# A nanobody against the helix and strand of Helicobacter Cas2

A methionine sat on a strand of Helicobacter Cas2, a CRISPR-associated endoribonuclease, offering a flexible, oily side chain beside a lysine-rich helix. This was the site for a 112-residue nanobody. All structures and binding outcomes here were computed, and none was measured.

Target: MEEKFMRVLVMFDMPTSTKEDRKASAKFRKDLIKEGFMMLQFSVYMRICKGVASANNHIDRLYLYLPRKGHIRALILTEKQFDNMRLLLGQKSECERANAPRQLTLF

Starting nanobody: EVQLVESGGGLVQAGGSLRLSCVASGITSGLGFMAWYRQPPGNERDWVATIEGDDTDYADSVKGRFTVSRDNAKNTLYLQMNSLEPEDTATYYCWDNDNIIWGQGTLVTVSS

Co-folded model of the target and the binder:
Amino acid sequence: MEEKFMRVLVMFDMPTSTKEDRKASAKFRKDLIKEGFMMLQFSVYMRICKGVASANNHIDRLYLYLPRKGHIRALILTEKQFDNMRLLLGQKSECERANAPRQLTLF
Amino acid sequence: EVQLVESGGGLVQAGGSLRLSCVASGITSGLGFMAWYRQPPGNERDWVATIEGDDTDYADSVKGRFTVSRDNAKNTLYLQMNSLEPEDTATYYCWDNDNIIWGQGTLVTVSS
């Protein structure tokens, strides 16, 4: 079976009302970066994974970094599903553009 | 607009050194939270190093061999890579967290 690249989206909200809460939020964001995630937009991070097994492994590893409070969700997408994400407002981030085919056959 | 351009990649023998550069253009307030990632051919992109102010951190696989630094006057991020091994072969990307932007990457090939 052909191994395909997958995308893991991590979405969260976390309280920020106390100094401890803000410190925990900042730490979790840095831990996501160190785990290979890239910020797609505020509180939404994405990682490129080779195969579903790698995607599940990276989600499982997030348990090492979980904060005490908040809601954290992870979703595995195919490359096609990620590419089909509709940007309803704003402009594409460069990480979205860098992964798209650049077949500019200009006509 | 903000753009990142990596350079300094190339072919090097095991045990050698390279210094990568990432020049940021369109920035008005200096470099903030920056990172290096790498992606081996046909594999996943993984984190290498971060820098924020004077605070640096490294992946275990490169600790002691790689050093991240910056020159705010030139809006340039550096990655000094020493004692290179074949496992370090990858396209290296710089990342600007504040502007949510990547560079195009620079290829490093380490031959045995």
């Amino acid at each position: 079976m052909e191994e395909k690249f997958m995308r893991v989206l991590v979405m969260f909200d976390m309280p920020t009302s106390t100094k401890e809460d803000r410190k925990a939020s900042a730490k979790f964001r840095k831990d996501l970066i160190k785990e290979g995630f890239m910020m797609l937009q505020f509180s939404v991070y994405m990682r490129i994974c080779k195969g579903v097994a790698s995607a599940n492994n990276h989600i499982d590893r997030l348990y090492l970094y979980l904060p005490r409070k908040g809601h954290i969700r992870a979703l595995i997408l195919t490359e096609k599903q990620f590419d089909n994400m509709r940007l309803l407002l704003g402009q594409k981030s460069e990480c979205e553009r860098a992964n798209a085919p650049r077949q500019l056959t200009l006509f | 607009e903000v753009q990142l351009v990596e350079s300094g990649g190339g072919l090097v023998q095991a045990g050698g050194s390279l210094r990568l550069s990432c020049v940021a253009s369109g920035i008005t307030s200096g470099l903030g939270f920056m990172a290096w990632y790498r992606q081996p051919p046909g594999n996943e992109r993984d984190w290498v190093a971060t820098i924020e102010g004077d605070d640096t951190d490294y992946a275990d696989s490169v600790k002691g061999r790689f050093t991240v630094s910056r020159d705010n006057a030139k809006n340039t991020l550096y990655l000094q890579m020493n004692s290179l091994e074949p496992e370090d072969t990858a396209t290296y990307y710089c990342w600007d967290n504040d502007n949510i932007i990547w560079g195009q990457g620079t290829l490093v090939t380490v031959s045995s």

Numbering runs sequentially along each chain and follows no antibody scheme. Every edit was made in the nanobody, and each candidate was compared with its parent, the best design up to that point.

## The CDRs along the helix and strand

Taken as a pair, E52R/I100L was predicted to bind far less tightly than the parent. In CDR2, E52 had formed a salt bridge with target K30, while I100 in CDR3 had rested on target M39, the strand methionine. The candidate had no reliable pose. Arginine facing lysine may have caused repulsion, but the two edits could not be separated.

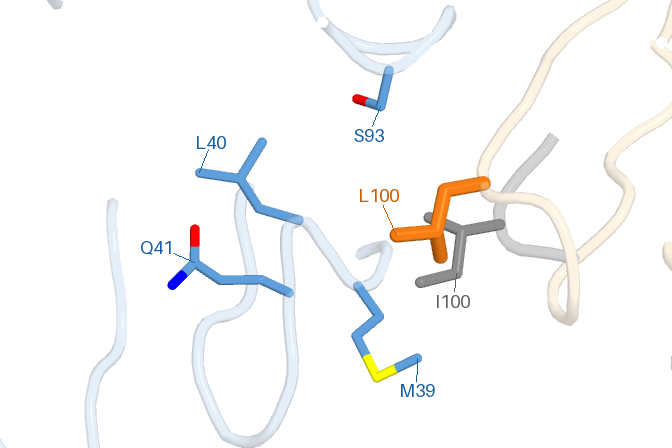
I100L near target M39, L40, Q41 and S93, with the old side chain gray, the new one orange and target residues blue. Here and below, any dashes link polar atoms that lie close in one sampled model; the text counts only contacts that most of the models share.

Under N97K/I100L, the modelled interface became much weaker. N97 in CDR3 had only grazed target I33 and M39, and no convincing placement emerged for the candidate. Leucine, which branches farther from the backbone than isoleucine, was common to both candidates so far, but neither isolated it.

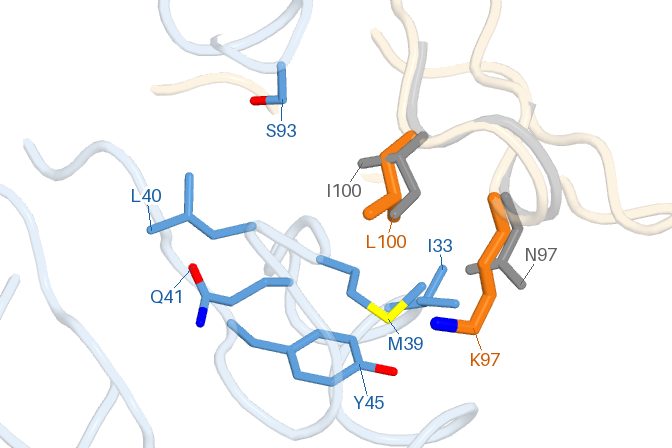
N97K/I100L on the parent's pose, near target I33, M39 and Y45.

Relative to the parent, D57R was predicted to bind far worse. This CDR2 aspartate had lain against target K34 and formed a salt bridge with it. Arginine put a long, positive side chain by that lysine, a plausible reason why no dependable pose remained.

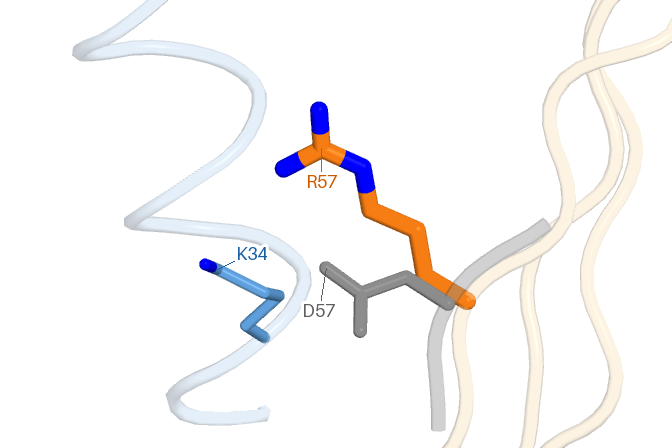
D57R beside target K34.

With F33I/N97A present, the binder's predicted hold loosened sharply. The ring of F33 in CDR1 had covered K30 and I33 on the target helix. Both edits shrank side chains, and the binding geometry became uncertain, though the blame could not be divided.

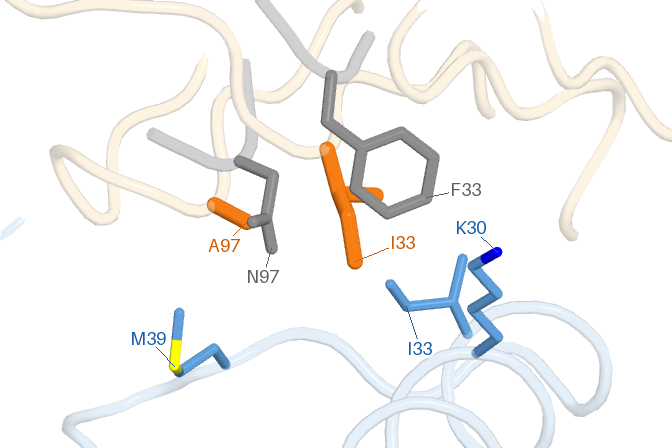
F33I/N97A with target K30, I33 and M39.

For the F33S mutant, computed binding was greatly diminished. This time the ring was removed on its own, and no trustworthy pose was found. Small, polar serine presumably could not cover target I33 and the hydrocarbon stem of K30.

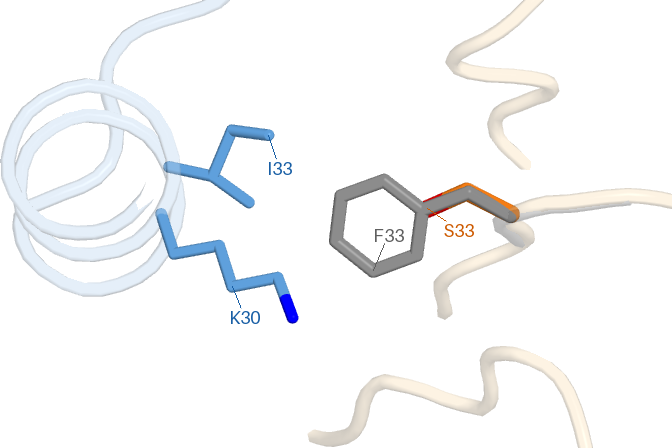
F33S on the parent's pose, beside target K30 and I33.

Once the binder acquired D57E/W95D, the complex was expected to be far less stable. Glutamate preserved the charge facing target K34, but aspartate replaced the broad CDR3 ring that had leaned on target M39. Losing that nonpolar surface may explain the unresolved pose, although the longer acid could also have contributed.

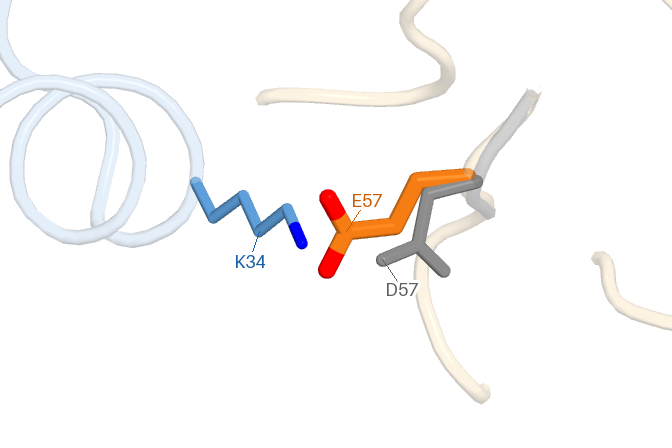
D57E on the parent's pose, beside target K34.

Taken alone, D57A was predicted to bind much less tightly than the parent. Alanine offered target K34 neither a charge nor much surface, and the nanobody could not be placed with confidence. Which loss mattered was unclear.

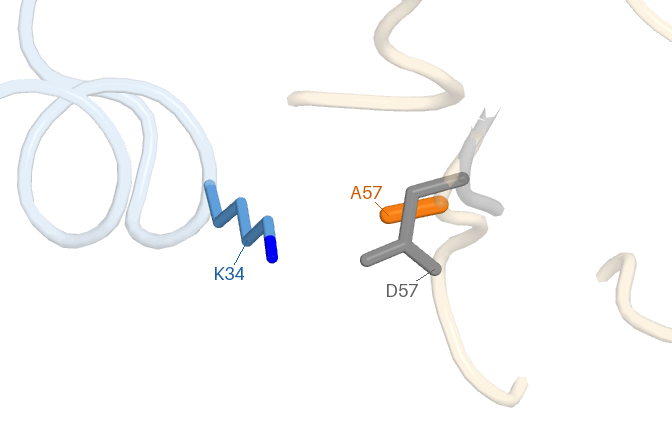
D57A next to target K34.

Under D57Y, the computed interface also became far weaker. Tyrosine had ample surface to lay against target K34, yet it gave no credible pose. Added bulk was apparently no substitute for whatever aspartate supplied, and the starting design remained the parent.

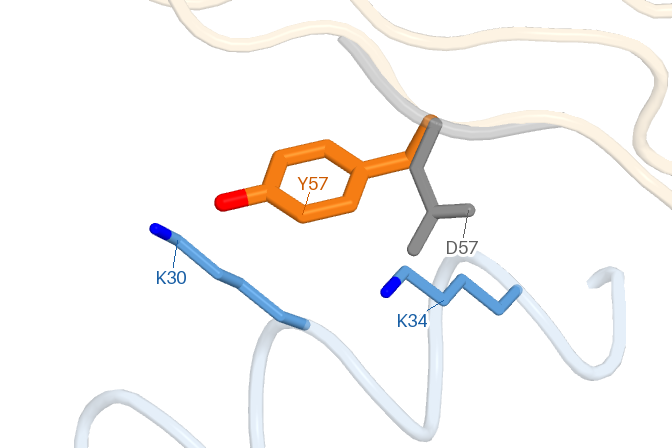
D57Y on the parent's pose, near target K30 and K34.

Relative to the parent, T50I/I100N was predicted to bind better. In CDR2, T50 had only brushed target I33 and K34, whereas isoleucine nestled against both and K30 as well. N100 stayed on target M39 and also reached F42. Swapping threonine's hydroxyl for hydrocarbon plausibly suited the helix face, but neither edit could claim the gain alone.

The pose also shifted. Binder F33 extended to target A26 and R29, and framework Q39 gained a hydrogen bond to the backbone of target A98. Binder Y37 lost its contacts with target G36 and F37, and binder G42 lost its hydrogen bond to target K50. This candidate became the parent.

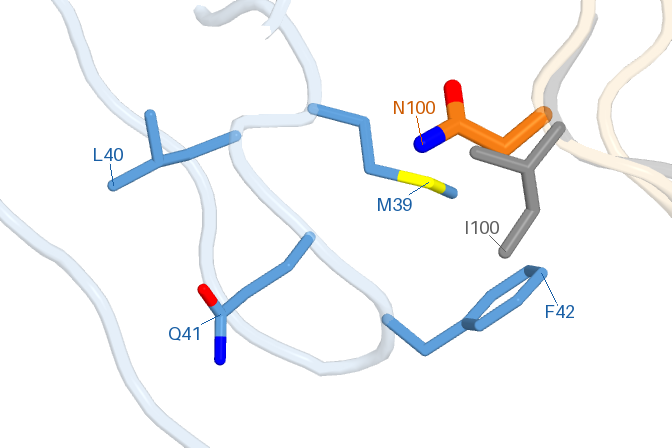
I100N near target M39, L40, Q41 and F42, with the earlier binder overlaid on the candidate's pose.

## CDR3 near the target's arginine and methionine

With N97E present, the binder's predicted hold tightened. In the shifted pose, N97 had hydrogen-bonded to target R29 and Y45. Glutamate kept the bond to Y45, formed a salt bridge with R29 and lay against both R29 and M39. Its charge and extra reach probably suited the arginine, and the edit was carried forward.

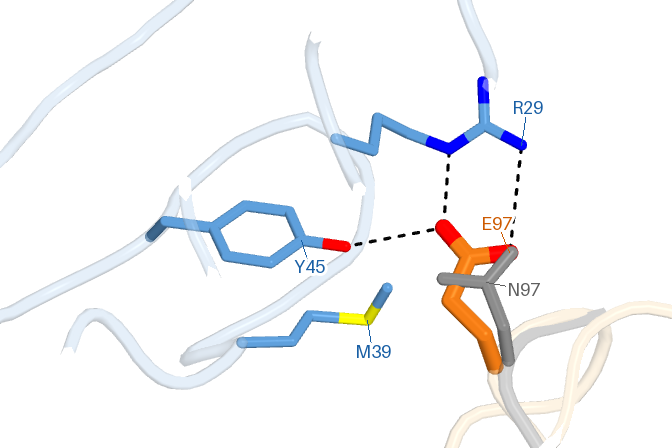
N97E among target R29, M39 and Y45.

For the W95Y mutant, modelled binding was severely diminished. In the parent, W95 bridged target I33 on the helix and M39 on the strand. Tyrosine left the pose unresolved, suggesting that a smaller, hydroxyl-bearing ring could not span the same patch.

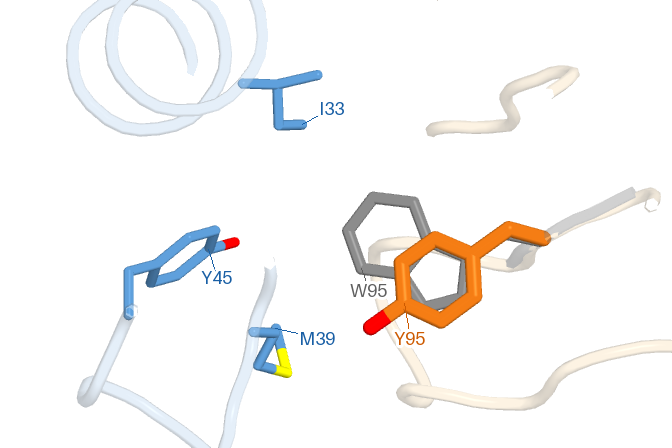
W95Y on the parent's pose, with target I33, M39 and Y45.

## The aromatic contacts and their neighbours

Once the binder acquired F33H/I50F, the complex was expected to be much less stable. Binder F33 and I50 had together covered the target helix from A26 to K34. Histidine added polarity and phenylalanine added bulk, and either could have cost the candidate a well-defined pose.

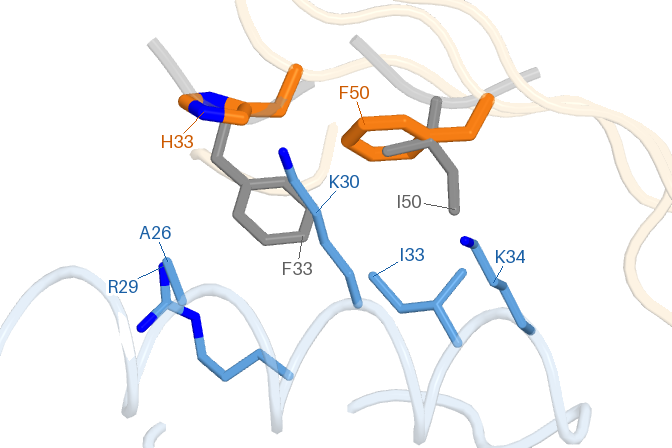
F33H/I50F along target A26, R29, K30, I33 and K34.

Taken alone, W95D was predicted to bind far less tightly than the parent. It put a short, charged group where tryptophan had covered target I33 and M39, and no reliable pose survived. Together with W95Y, this pointed to a need for a large nonpolar surface.

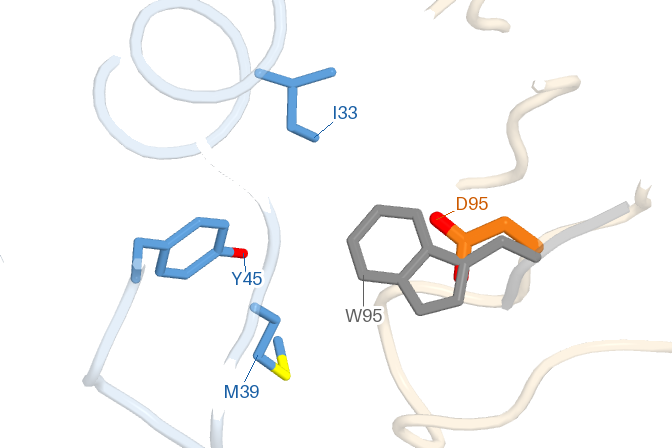
W95D on the parent's pose, near target I33, M39 and Y45.

Under F33W/N100V, the modelled interface became much weaker. Binder F33 had fitted against target A26, R29, K30 and I33, and N100 against M39 and F42. The candidate had no convincing placement. Tryptophan may have been too large for the helix face, but valine's part was unknown.

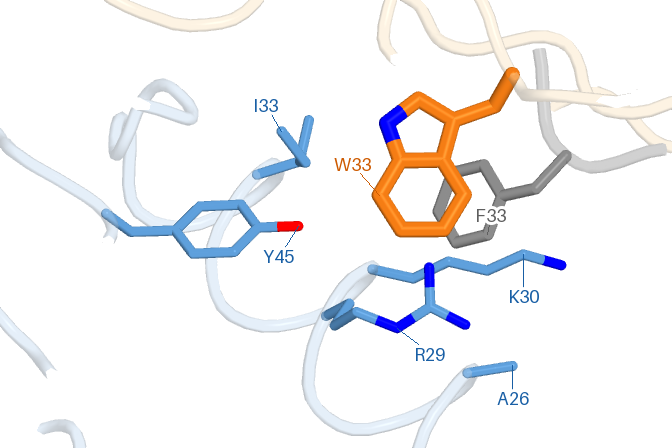
F33W with target A26, R29, K30, I33 and Y45.

Relative to the parent, E97N/N100Q was predicted to bind far worse. It removed the charge paired with target R29 and lengthened the side chain by M39 and F42, leaving the pose uncertain. Asparagine at 97 had supported a pose in the previous parent, so glutamine may have added to the damage.

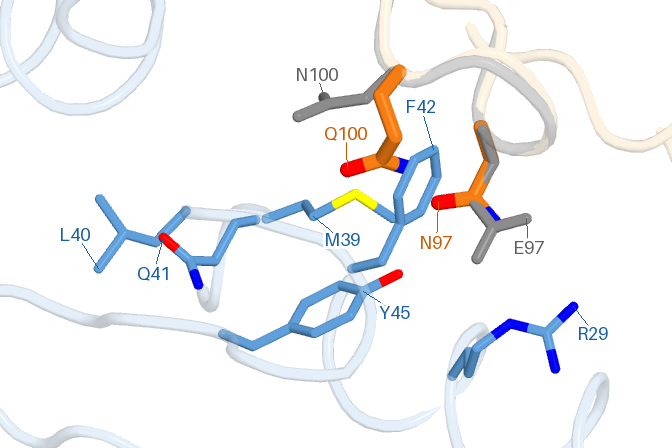
E97N/N100Q on the parent's pose, near target R29, M39, F42 and Y45.

With I50F/D57R present, the binder's predicted hold loosened greatly. Binder I50 had sat against target K30, I33 and K34, and D57 had formed salt bridges with both lysines. No dependable pose was found. Arginine had already fared badly alone, so this said little about phenylalanine.

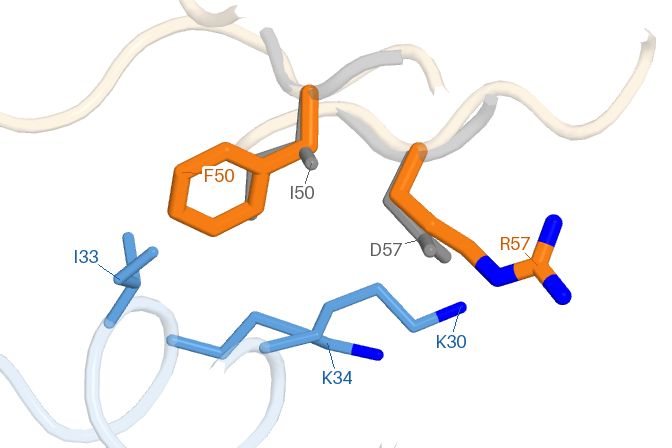
I50F/D57R on the parent's pose, facing target K30, I33 and K34.

For the F33D mutant, computed binding was drastically diminished. Aspartate kept no steady contact with the target, despite the positive R29 and K30 that the ring had touched. The pose moved, and framework Q39 and R45 lost their contacts with target A98 and N99. As with serine, the likely problem was lost nonpolar cover on the helix.

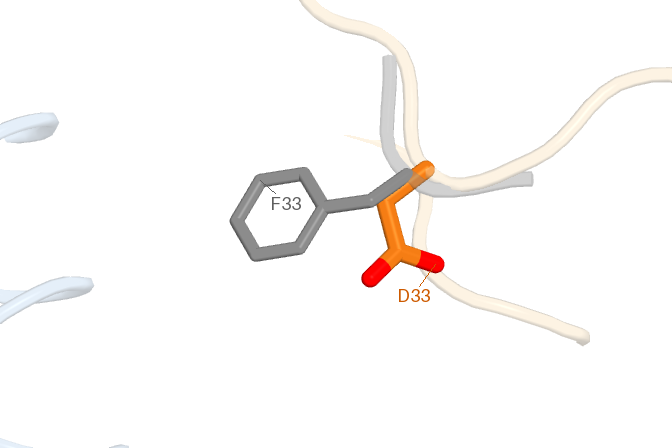
F33D, with the parent overlaid on the candidate's pose.

## The CDR3 rim and the CDR2 edge

Once the binder acquired D98F, the complex was expected to be about as stable as before. D98 in CDR3 had only skimmed target F42, and phenylalanine found no lasting partner. Framework E44 gained contact with target N99, while binder N100 lost F42. Position 98 seemed peripheral, and the parent was kept.

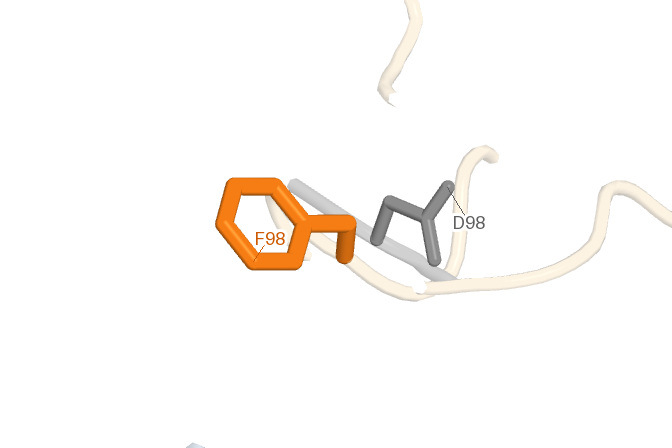
D98F in the binder's CDR3.

Taken alone, D57P was predicted to bind more tightly than the parent. Proline gave up the salt bridges to target K30 and K34 but still rested on K34. Binder E52 gained packing against K30, and N100 lost contact with target F42.

The contacts did not fully explain this gain. Proline restricts the backbone and may have steadied CDR2 in a way that alanine, tyrosine and arginine could not, although alanine and tyrosine were tried only in the starting design. The edit was kept.

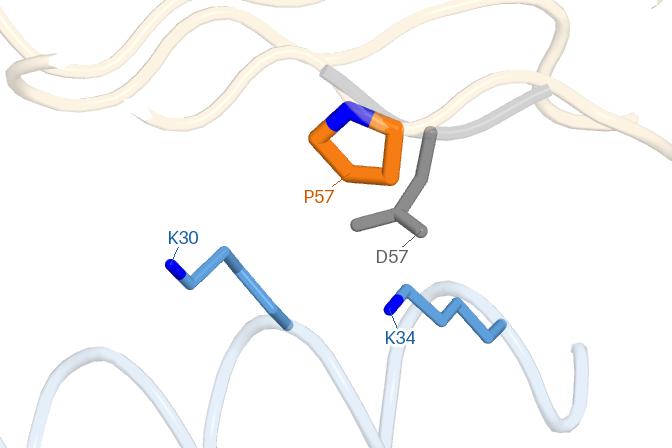
D57P beside target K30 and K34.

## The whole interface

The best design overall carried T50I/D57P/N97E/I100N. Its modelled interface was confident, and it was predicted to bind far better than the starting nanobody.

Final nanobody: EVQLVESGGGLVQAGGSLRLSCVASGITSGLGFMAWYRQPPGNERDWVAIIEGDDTPYADSVKGRFTVSRDNAKNTLYLQMNSLEPEDTATYYCWDEDNNIWGQGTLVTVSS

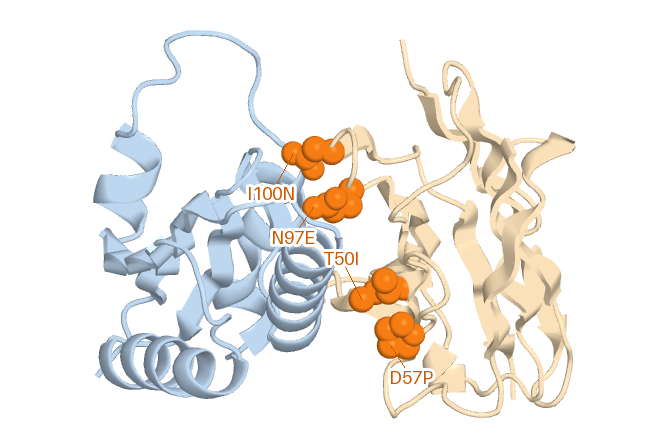
The final complex, with the target pale blue, the binder pale orange and side chains that differ from the start as orange spheres.

The predictions favored a nonpolar core around target I33, M39 and the stems of K30 and K34. Binder F33 and W95 appeared central, with I50 and framework W47 completing the cover on the helix. Isoleucine at 50 and asparagine at 100, which lay on target M39, were favored as a pair.

Around that core, the models favored acids facing the target's positive charges: binder E97 reached R29 and Y45, while E52 and D55 paired with K30. Position 57 did best with compact, rigid proline against target K34, so a salt bridge there was dispensable. In the framework, Q39, E44, R45 and W102 met the target's E94, A98 and N99 region, though they were never edited.

The predictions argued against small polar residues at binder position 33, tyrosine or aspartate at 95, and arginine, alanine or tyrosine at 57. Phenylalanine at 50 appeared only in poorly performing pairs, and at 98 it brought no predicted benefit.